# Shaping a minibinder against an HxlR family regulator

How do you grip a surface where greasy side chains sit among charges and glycine loops? Covering the nonpolar parts is favorable, but every polar group buried along the way needs a partner to replace its water. That is the problem at this site on an HxlR family transcriptional regulator from Truepera.

Target sequence: MPEKRSERERESARGVRAACGAGGHTPTCPVHASVNLLQEKWTLHIIRSLLAGDKGFNELGRDIGGCNPTTLAQRLERLEACGILSKTVTSTSPPRTRYALTEAGRDLQEVIRAISQWGERHLRR

Starting minibinder, 86 residues: DDVSFNEMFDLLEELAEKNPEAYEFLLGVLEIFENGDVFDWELFKKEALEKIRDFDEELYKEFLEAEDFNGFWYKLYKYIKKVLNQ

Backbone model:
């Protein structure tokens, strides 16, 4: 997929809104905005994994299992831009990166719990 | 193609028994991933290629052709499958 120049500038002004699911059409509907954020493949899996504890990139990838590293990195970048998780460098030799949910990200625990409960009732057997 | 984490690490488990030297090499390369930023391809490439050259010069020549992280990941996958099929 061709990448665009001035990507940095768009991300600083418009990209944050797009990355957070607040597109240009109906920003006043919280469900629509939430679904736009959460609908991307692997996003809910990332959140579920990080609710169980902070993780490095490879740990997170192994816990999710089904994504490839490039997709995982793209999802993590978007979630950081939306304020759902934070990235920190925890070592300098070699540098290691840890991902943790922010308060906004941890508030999605109730969504994950609801998904789990629904799945237990209707997708078992 | 797109190789998942599951596919890669399942092969690594097999490799641990069948070829410990190759397994140890790949663990070293995978620790570079522990830095967690796949968008820093140039740093990753530099460190990874050094480890690969120290391990096997012919393999180094193959990995020089990788243009991005996904291509590098796919080449690792293919290498492990080749070793396991010997």
């Amino acid at each position: 997929m061709p990448e665009k120049r001035s990507e940095r500038e768009r991300e600083s002004a418009r990209g944050v809104r797009a990355a957070c699911g607040a597109g240009g059409h109906t920003p006043t509907c919280p469900v629509h905005a939430s679904v736009n954020l959460l609908q991307e493949k692997w996003t809910l899996h990332i959140i579920r994994s990080l609710l169980a504890g902070d993780k490095g990139f490879n740990e997170l990838g192994r816990d999710i299992g089904g994504c490839n590293p490039t997709t995982l990195a793209q999802r993590l970048e978007r979630l950081e831009a939306c304020g759902i998780l934070s990235k920190t460098v925890t070592s300098t030799s070699p540098p290691r990166t840890r991902y943790a949910l922010t308060e906004a990200g941890r508030d999605l625990q109730e969504v994950i719990r609801a998904i789990s409960q629904w799945g237990e009732r209707h997708l078992r057997r | 193609d797109d190789v998942s984490f599951n596919e890669m690490f399942d092969l690594l488990e097999e490799l641990a028994e069948k070829n410990p030297e190759a397994y140890e090499f790949l663990l070293g390369v995978l620790e570079i991933f522990e830095n967690g930023d796949v968008f820093d391809w140039e740093l990753f490439k530099k460190e990874a290629l050094e480890k690969i050259r120290d391990f096997d010069e012919e393999l180094y020549k193959e990995f020089l052709e990788a243009e991005d992280f996904n291509g590098f990941w796919y080449k690792l996958y293919k290498y492990i499958k080749k070793v396991l099929n010997q």

All structures and outcomes are computed rather than measured, reflecting how a structure prediction model scores each variant's interface. Each design mutates the template, meaning the best binder so far, and mutations carry forward only where stated. Target residues are labelled as such, and all others are the binder's.

## 1. Phe9Leu and Gly36Trp

Phe9, in helix 1, rests against target Arg62, while loop residue Gly36 has no steady partner. The design underperforms in silico. It cannot be placed confidently, so the cause could be the lost ring, the added bulk or both.

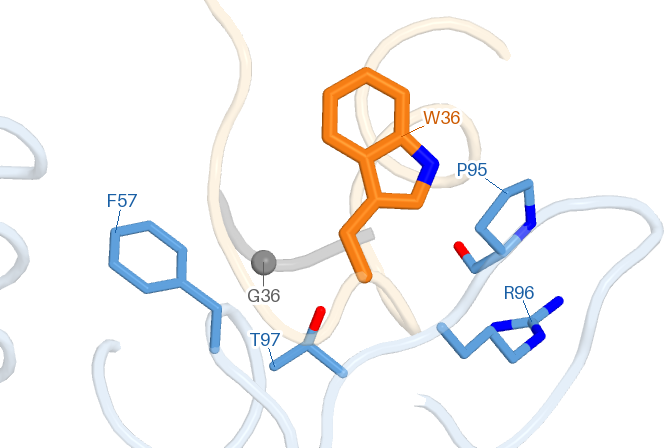
Gly36Trp laid onto the template's pose near target Phe57, Pro95, Arg96 and Thr97, with the old residue gray, the new orange and the target blue. The close-ups each come from a single predicted structure, whose polar contacts are dashed; the text counts only contacts that most of the models share.

## 2. Asp2Leu and Phe9Leu

Asp2, in the N-terminal loop, grazes target Asn68, and Phe9 covers target Arg62. This pair ranks lower, with no reliable pose. Two setbacks sharing Phe9Leu suggest that arginine prefers an aromatic face here, though neither isolates that mutation.

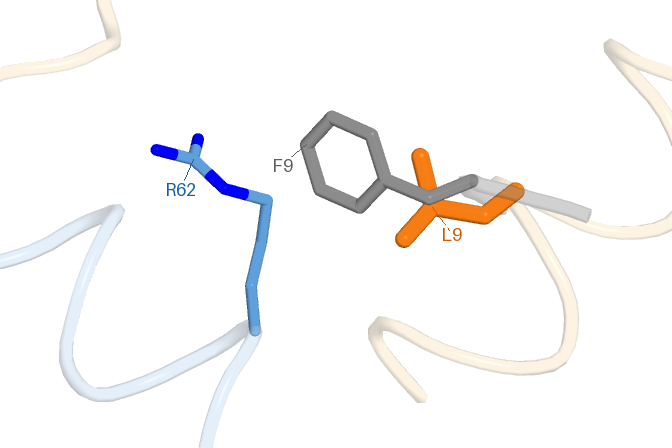
Phe9Leu beside target Arg62.

## 3. Asn6Thr and Gly36Met

Asn6, in helix 1, hydrogen-bonds to the backbone of target Gly65 through both its side chain and its main chain. Gly36 is unengaged. The variant is predicted to bind worse, and its placement is uncertain. Short, branched threonine may miss the side-chain bond, but methionine could also contribute.

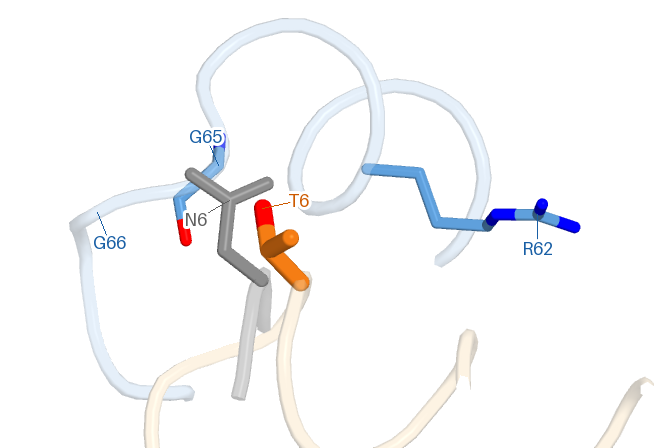
Asn6Thr near target Arg62, Gly65 and Gly66.

## 4. Glu34Asp and Phe39Asn

Glu34, ending helix 2, leans on target Asn58, and loop residue Phe39 lies against target Ala73 and Glu77. The result is far superior by the score and becomes the template.

Asp34 hydrogen-bonds to the backbone of target Phe57 and Asn58 and to the latter's side chain. The main chains of Asp34 and Gly36 also bond to target Thr97. Asn39 only skims its neighbors, while Phe33 leaves target Asn58 and Phe69 leaves target Pro69. The new bonds probably outweigh the lost packing, although the two mutations are not separated.

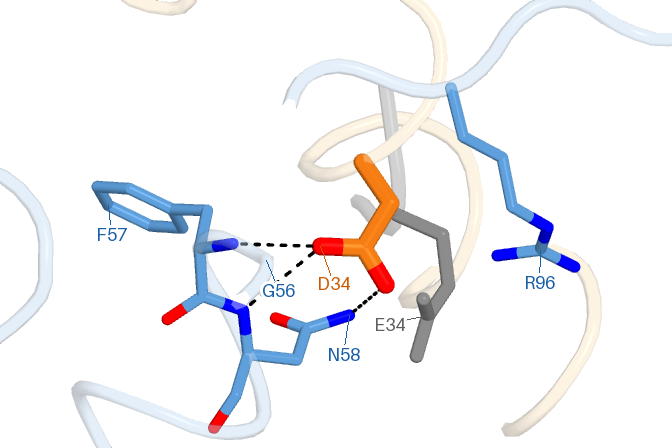
Glu34Asp among target Gly56, Phe57, Asn58 and Arg96.

## 5. Leu30Phe and Asp34Arg

The backbone of Leu30, in helix 2, bonds to target Asn58, beside Asp34's network. The modelled interaction gets much weaker. Phe30 hardly reaches target Asn58, Arg34 makes only a main-chain bond to it, and the links to target Thr97 vanish. Arginine's side chain donates hydrogen bonds, so it presumably cannot replace an acceptor facing backbone NH groups.

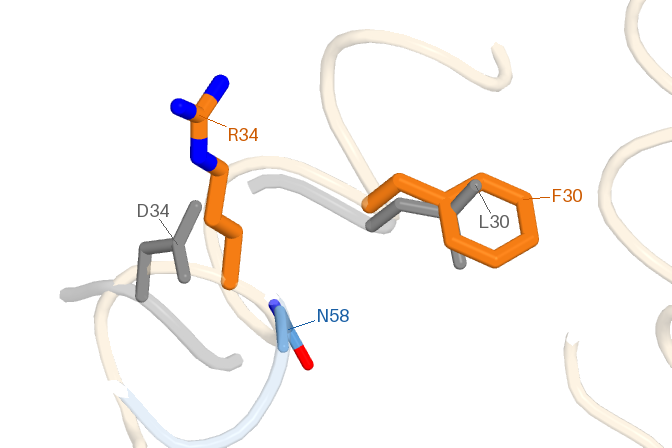
Asp34Arg and Leu30Phe near target Asn58, with the old binder laid onto the new pose.

## 6. Asp2Asn and Asn35Glu

In this template, Asp2 hydrogen-bonds to target Asn68 and loop residue Asn35 touches target Pro94. The design ranks higher, and both mutations carry forward. Those contacts persist, and Glu35 adds a salt bridge to target Arg96, the likeliest source of the gain.

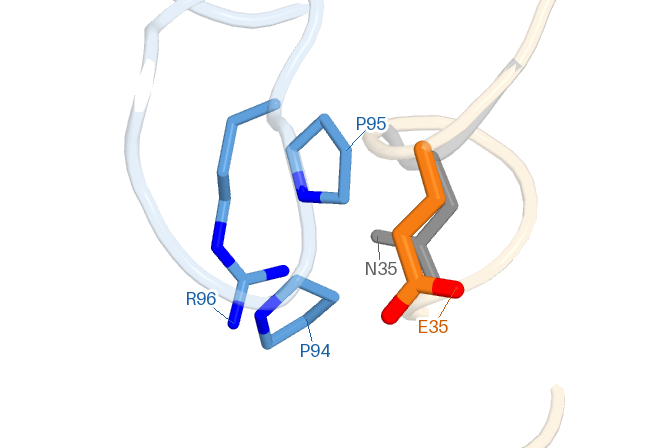
Asn35Glu beside target Pro94, Pro95 and Arg96.

## 7. Leu30Ile and Glu31Pro

Leu30 makes its backbone bond to target Asn58, and Glu31 pairs with target Arg96. Predicted binding is far worse. Both interactions disappear, as does Asn39's contact with target Glu77. Proline lacks a backbone NH and isoleucine is β-branched, so together they may distort helix 2.

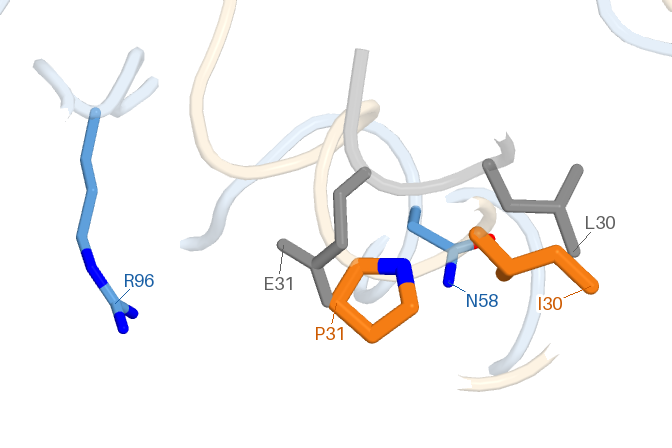
Glu31Pro and Leu30Ile near target Asn58 and Arg96.

## 8. Phe33Ser and Glu35Val

Phe33, in helix 2, sits against target Phe57, while Glu35 meets target Pro94 and Arg96. The design underperforms badly in silico. Ser33 still touches target Phe57 and Val35 target Pro94, but the salt bridge goes, along with binder contacts to target Asn68, Thr70 and Ala73. Losing either the ring or the charge could be responsible.

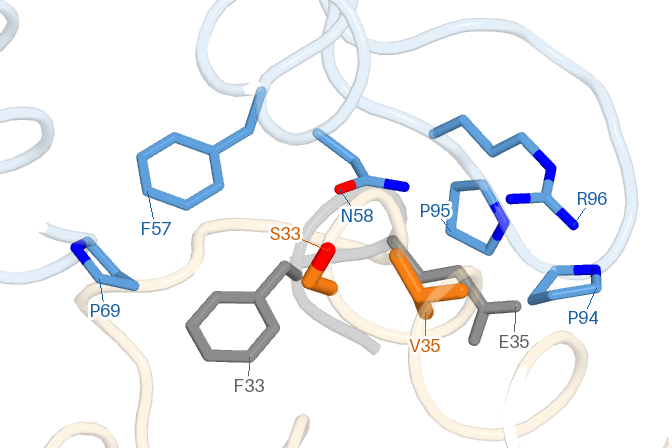
Glu35Val and Phe33Ser near target Phe57, Pro69, Pro94 and Arg96.

## 9. Phe9Tyr and Glu35Asp

Phe9 contacts target Arg62, and Glu35 spans target Pro94 and Arg96. This combination is inferior by the score. Tyr9 keeps its contact, while Asp35 holds the salt bridge but leaves target Pro94. Hydrogen bonds to target Asn68 and Thr70 also drop out. Aspartate may be too short to serve both partners, though tyrosine could share the blame.

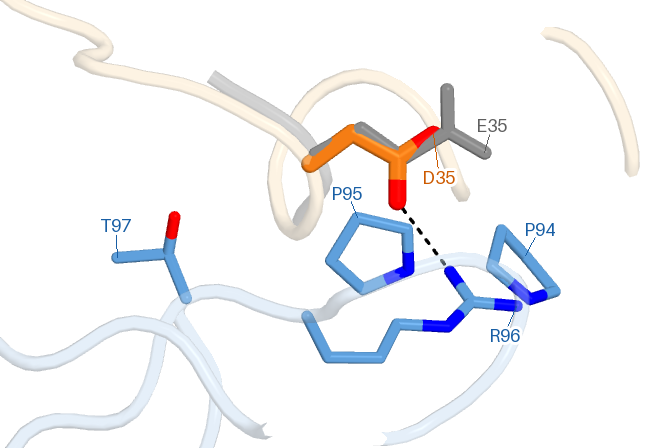
Glu35Asp alongside target Pro94 through Thr97.

## 10. Asp34Glu and Glu35Asn

Asp34 bonds to target Phe57, Asn58 and Thr97, and Glu35 bridges to target Arg96. Restoring both starting residues ranks far lower. Glu34 keeps those bonds and even reaches the backbone of target Glu59, but Asn35 has no salt bridge and Val38 leaves target Ala73. The contacts only partly explain so large a drop.

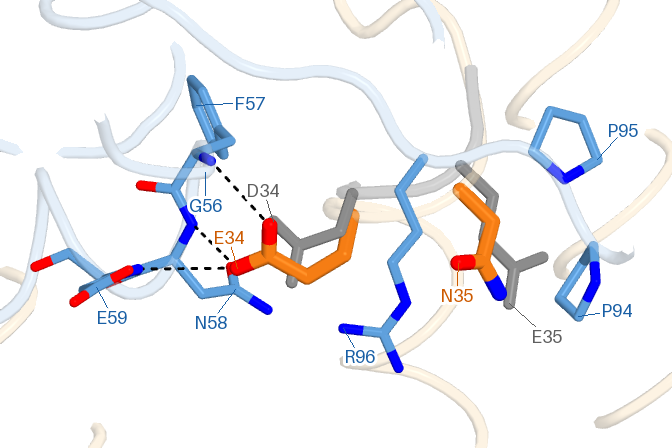
Asp34Glu and Glu35Asn near target Gly56 through Glu59 and Pro94 through Arg96.

## 11. Asp34Asn and Phe69Leu

Asp34 holds its network around target Asn58, while Phe69, in helix 5, brushes target Thr70. The score is essentially unchanged, so the template stays. Asn34 retains the bonds to the target backbone but loses the one to the side chain of target Asn58, and Leu69 meets target Pro69. Size and an accepting oxygen may matter more than charge at position 34, unless leucine masks a loss.

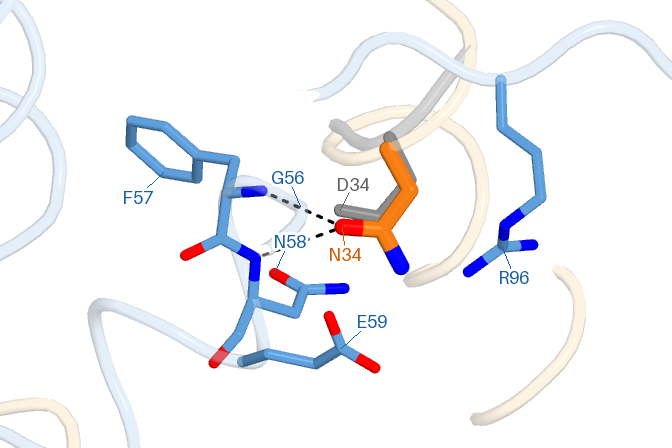
Asp34Asn near target Phe57, Asn58 and Arg96.

## 12. Ser4Leu and Asp34Gly

Loop residue Ser4 touches target Gly66, and Asp34 grips target Phe57 and Asn58. The design is predicted to bind far worse, and no dependable pose emerges. Glycine removes the accepting side chain and may loosen the helix end, though leucine's effect is unknown.

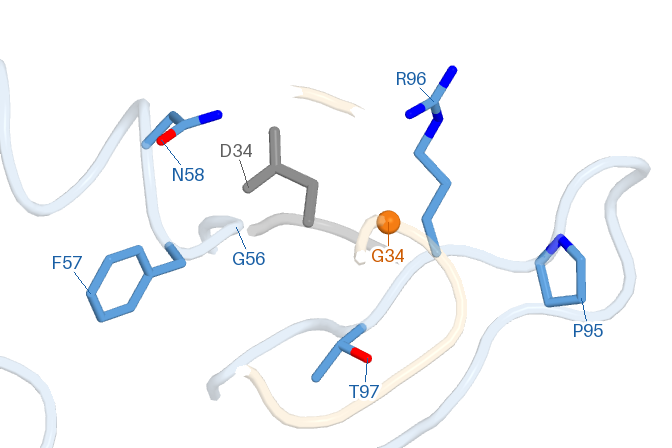
Asp34Gly laid onto the template's pose near target Phe57, Asn58 and Thr97.

## 13. Leu27Lys and Gly36Val

Leu27, in helix 2, has no consistent target contact, while Gly36's backbone bonds to target Thr97. The variant ranks about level and is not kept. Lys27 finds no partner, Val36 only grazes target Thr97, and Glu31's salt bridge is lost. Apparently neither that bridge nor Gly36's bond is essential.

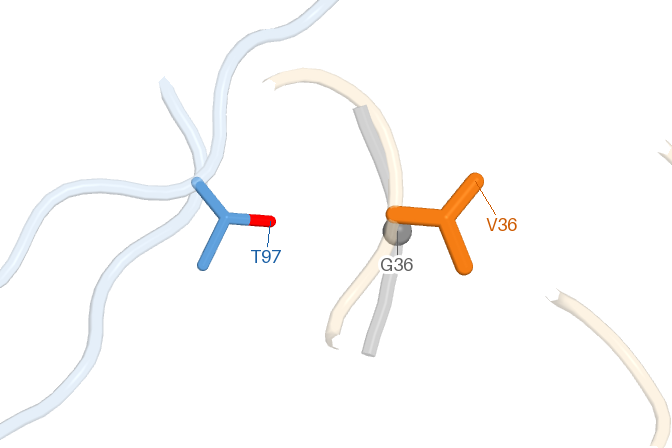
Gly36Val beside target Thr97.

## 14. Leu11Ala and Phe69Met

Leu11, in helix 1, makes no steady target contact, and Phe69 just reaches target Thr70. The design outperforms the template in silico and replaces it. Ala11 remains unengaged, Met69 lightly touches target Pro69 and Thr70, and Phe5 gains contact with target Arg62. Subtle repacking is possible, but the contacts offer no clear explanation.

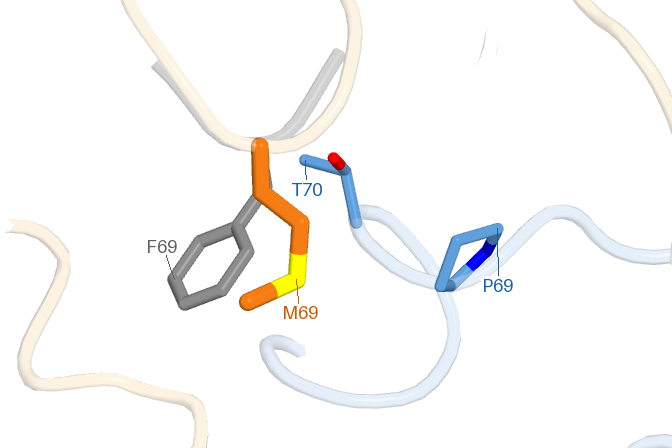
Phe69Met near target Pro69 and Thr70.

## 15. Phe5Asn and Asn6Gln

Phe5, in helix 1, nestles among target residues including Phe57, Gly61, Pro69 and Leu72, with backbone bonds to target Gly65 and Cys67. Asn6 also holds target Gly65. The result is far inferior by the score and has no trustworthy pose. Asparagine probably cannot fill the ring's largely nonpolar pocket, and glutamine may overshoot its partner.

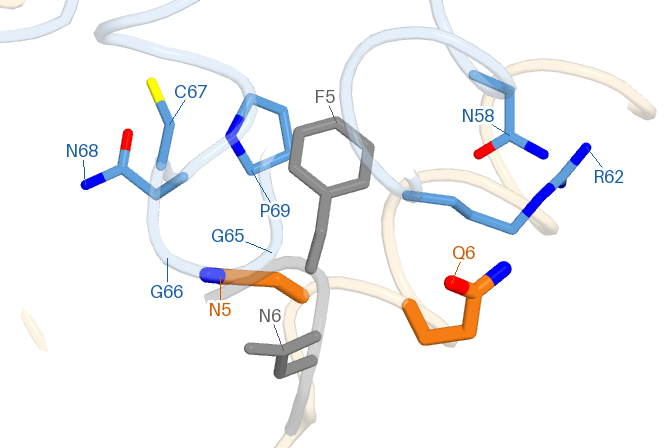
Phe5Asn and Asn6Gln near target Arg62 and Gly65 through Pro69.

## 16. Phe33Asp and Met69Leu

Phe33 now covers target Phe57 and Pro69, while Met69 skims target Pro69 and Thr70. The modelled interaction gets far weaker. The binder shifts, Asp33 pairs with target Arg96, Leu69 meets target Pro69, and Asp34 loses its bonds to the backbone of target Phe57 and Asn58. Leu69 is tolerated in design 11, so suspicion falls on putting a charge against a nonpolar patch.

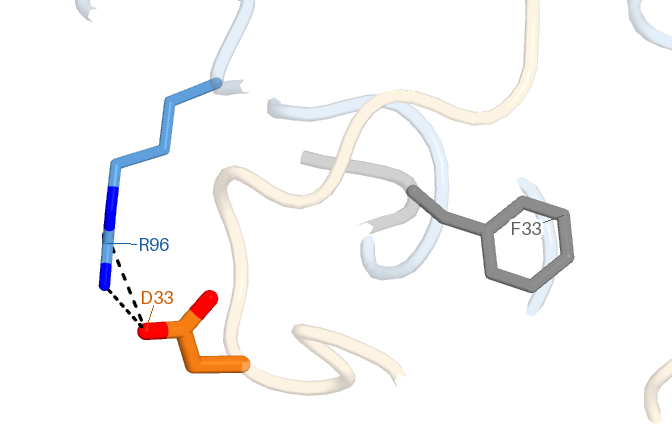
Phe33Asp beside target Arg96, with the old binder laid onto the new pose.

## 17. Asp34Ser and Glu35Asp

Asp34 links target Phe57, Asn58 and Thr97, while Glu35 lies along target Pro94 and Arg96. The pair ranks much lower. Ser34 keeps only a bond to target Asn58, and Asp35 only the salt bridge. Both side chains seem too short for their full roles.

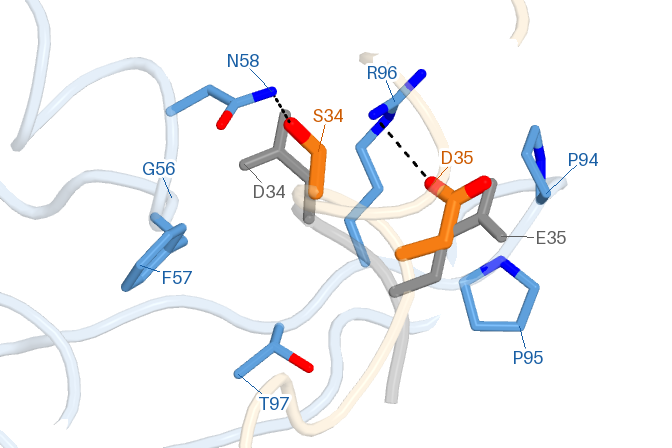
Asp34Ser and Glu35Asp near target Phe57, Asn58, Pro94 and Arg96.

## 18. Asn2Ser and Asn39His

Asn2 hydrogen-bonds to target Asn68, and Asn39 touches target Glu77. Predicted binding is about the same, and the template stands. Ser2 gives up the bond, His39 contacts target Ala73 and Glu77, and Asp34 gains a salt bridge to target Arg96. These changes may cancel or simply matter little.

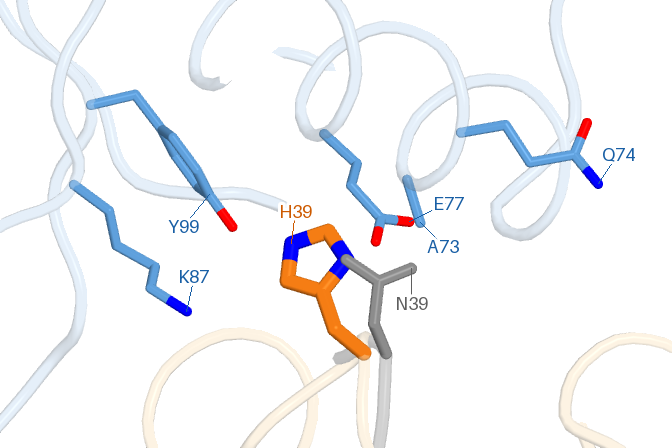
Asn39His near target Ala73, Glu77 and Lys87.

## What this target wants from a binder

The best is design 14, which ranks far above the start and has a confidently predicted interface. It carries Asp2Asn, Leu11Ala, Glu34Asp, Asn35Glu, Phe39Asn and Phe69Met.

Final sequence: DNVSFNEMFDALEELAEKNPEAYEFLLGVLEIFDEGDVNDWELFKKEALEKIRDFDEELYKEFLEAEDMNGFWYKLYKYIKKVLNQ

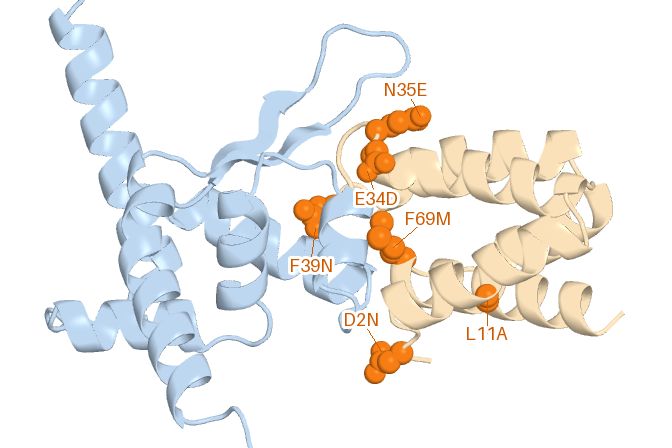
The final complex, with the target pale blue, the binder pale orange and the mutated side chains as orange spheres.

Because the mutations come in pairs, preferences at single positions are inferences. The predictions favor two anchors. In helix 1, they favor aromatic Phe5 in the pocket by target Phe57 and Leu72, the short amide of Asn6 on target Gly65, and Phe9's ring over target Arg62.

At the end of helix 2, they favor nonpolar Phe33 against target Phe57 and Pro69, followed by a compact acceptor (Asp34, or perhaps asparagine) facing the backbone of target Phe57 and Asn58. Next comes Glu35, an acid long enough to reach both target Pro94 and Arg96.

Positions 2, 27, 36, 39 and 69 appear more forgiving. The predictions disfavor stripping the anchoring rings, placing proline in helix 2, shortening or neutralizing Glu35, and putting a tiny or long side chain at position 34. An extra salt bridge looks like a poor trade if it costs hydrogen bonds to the target's backbone.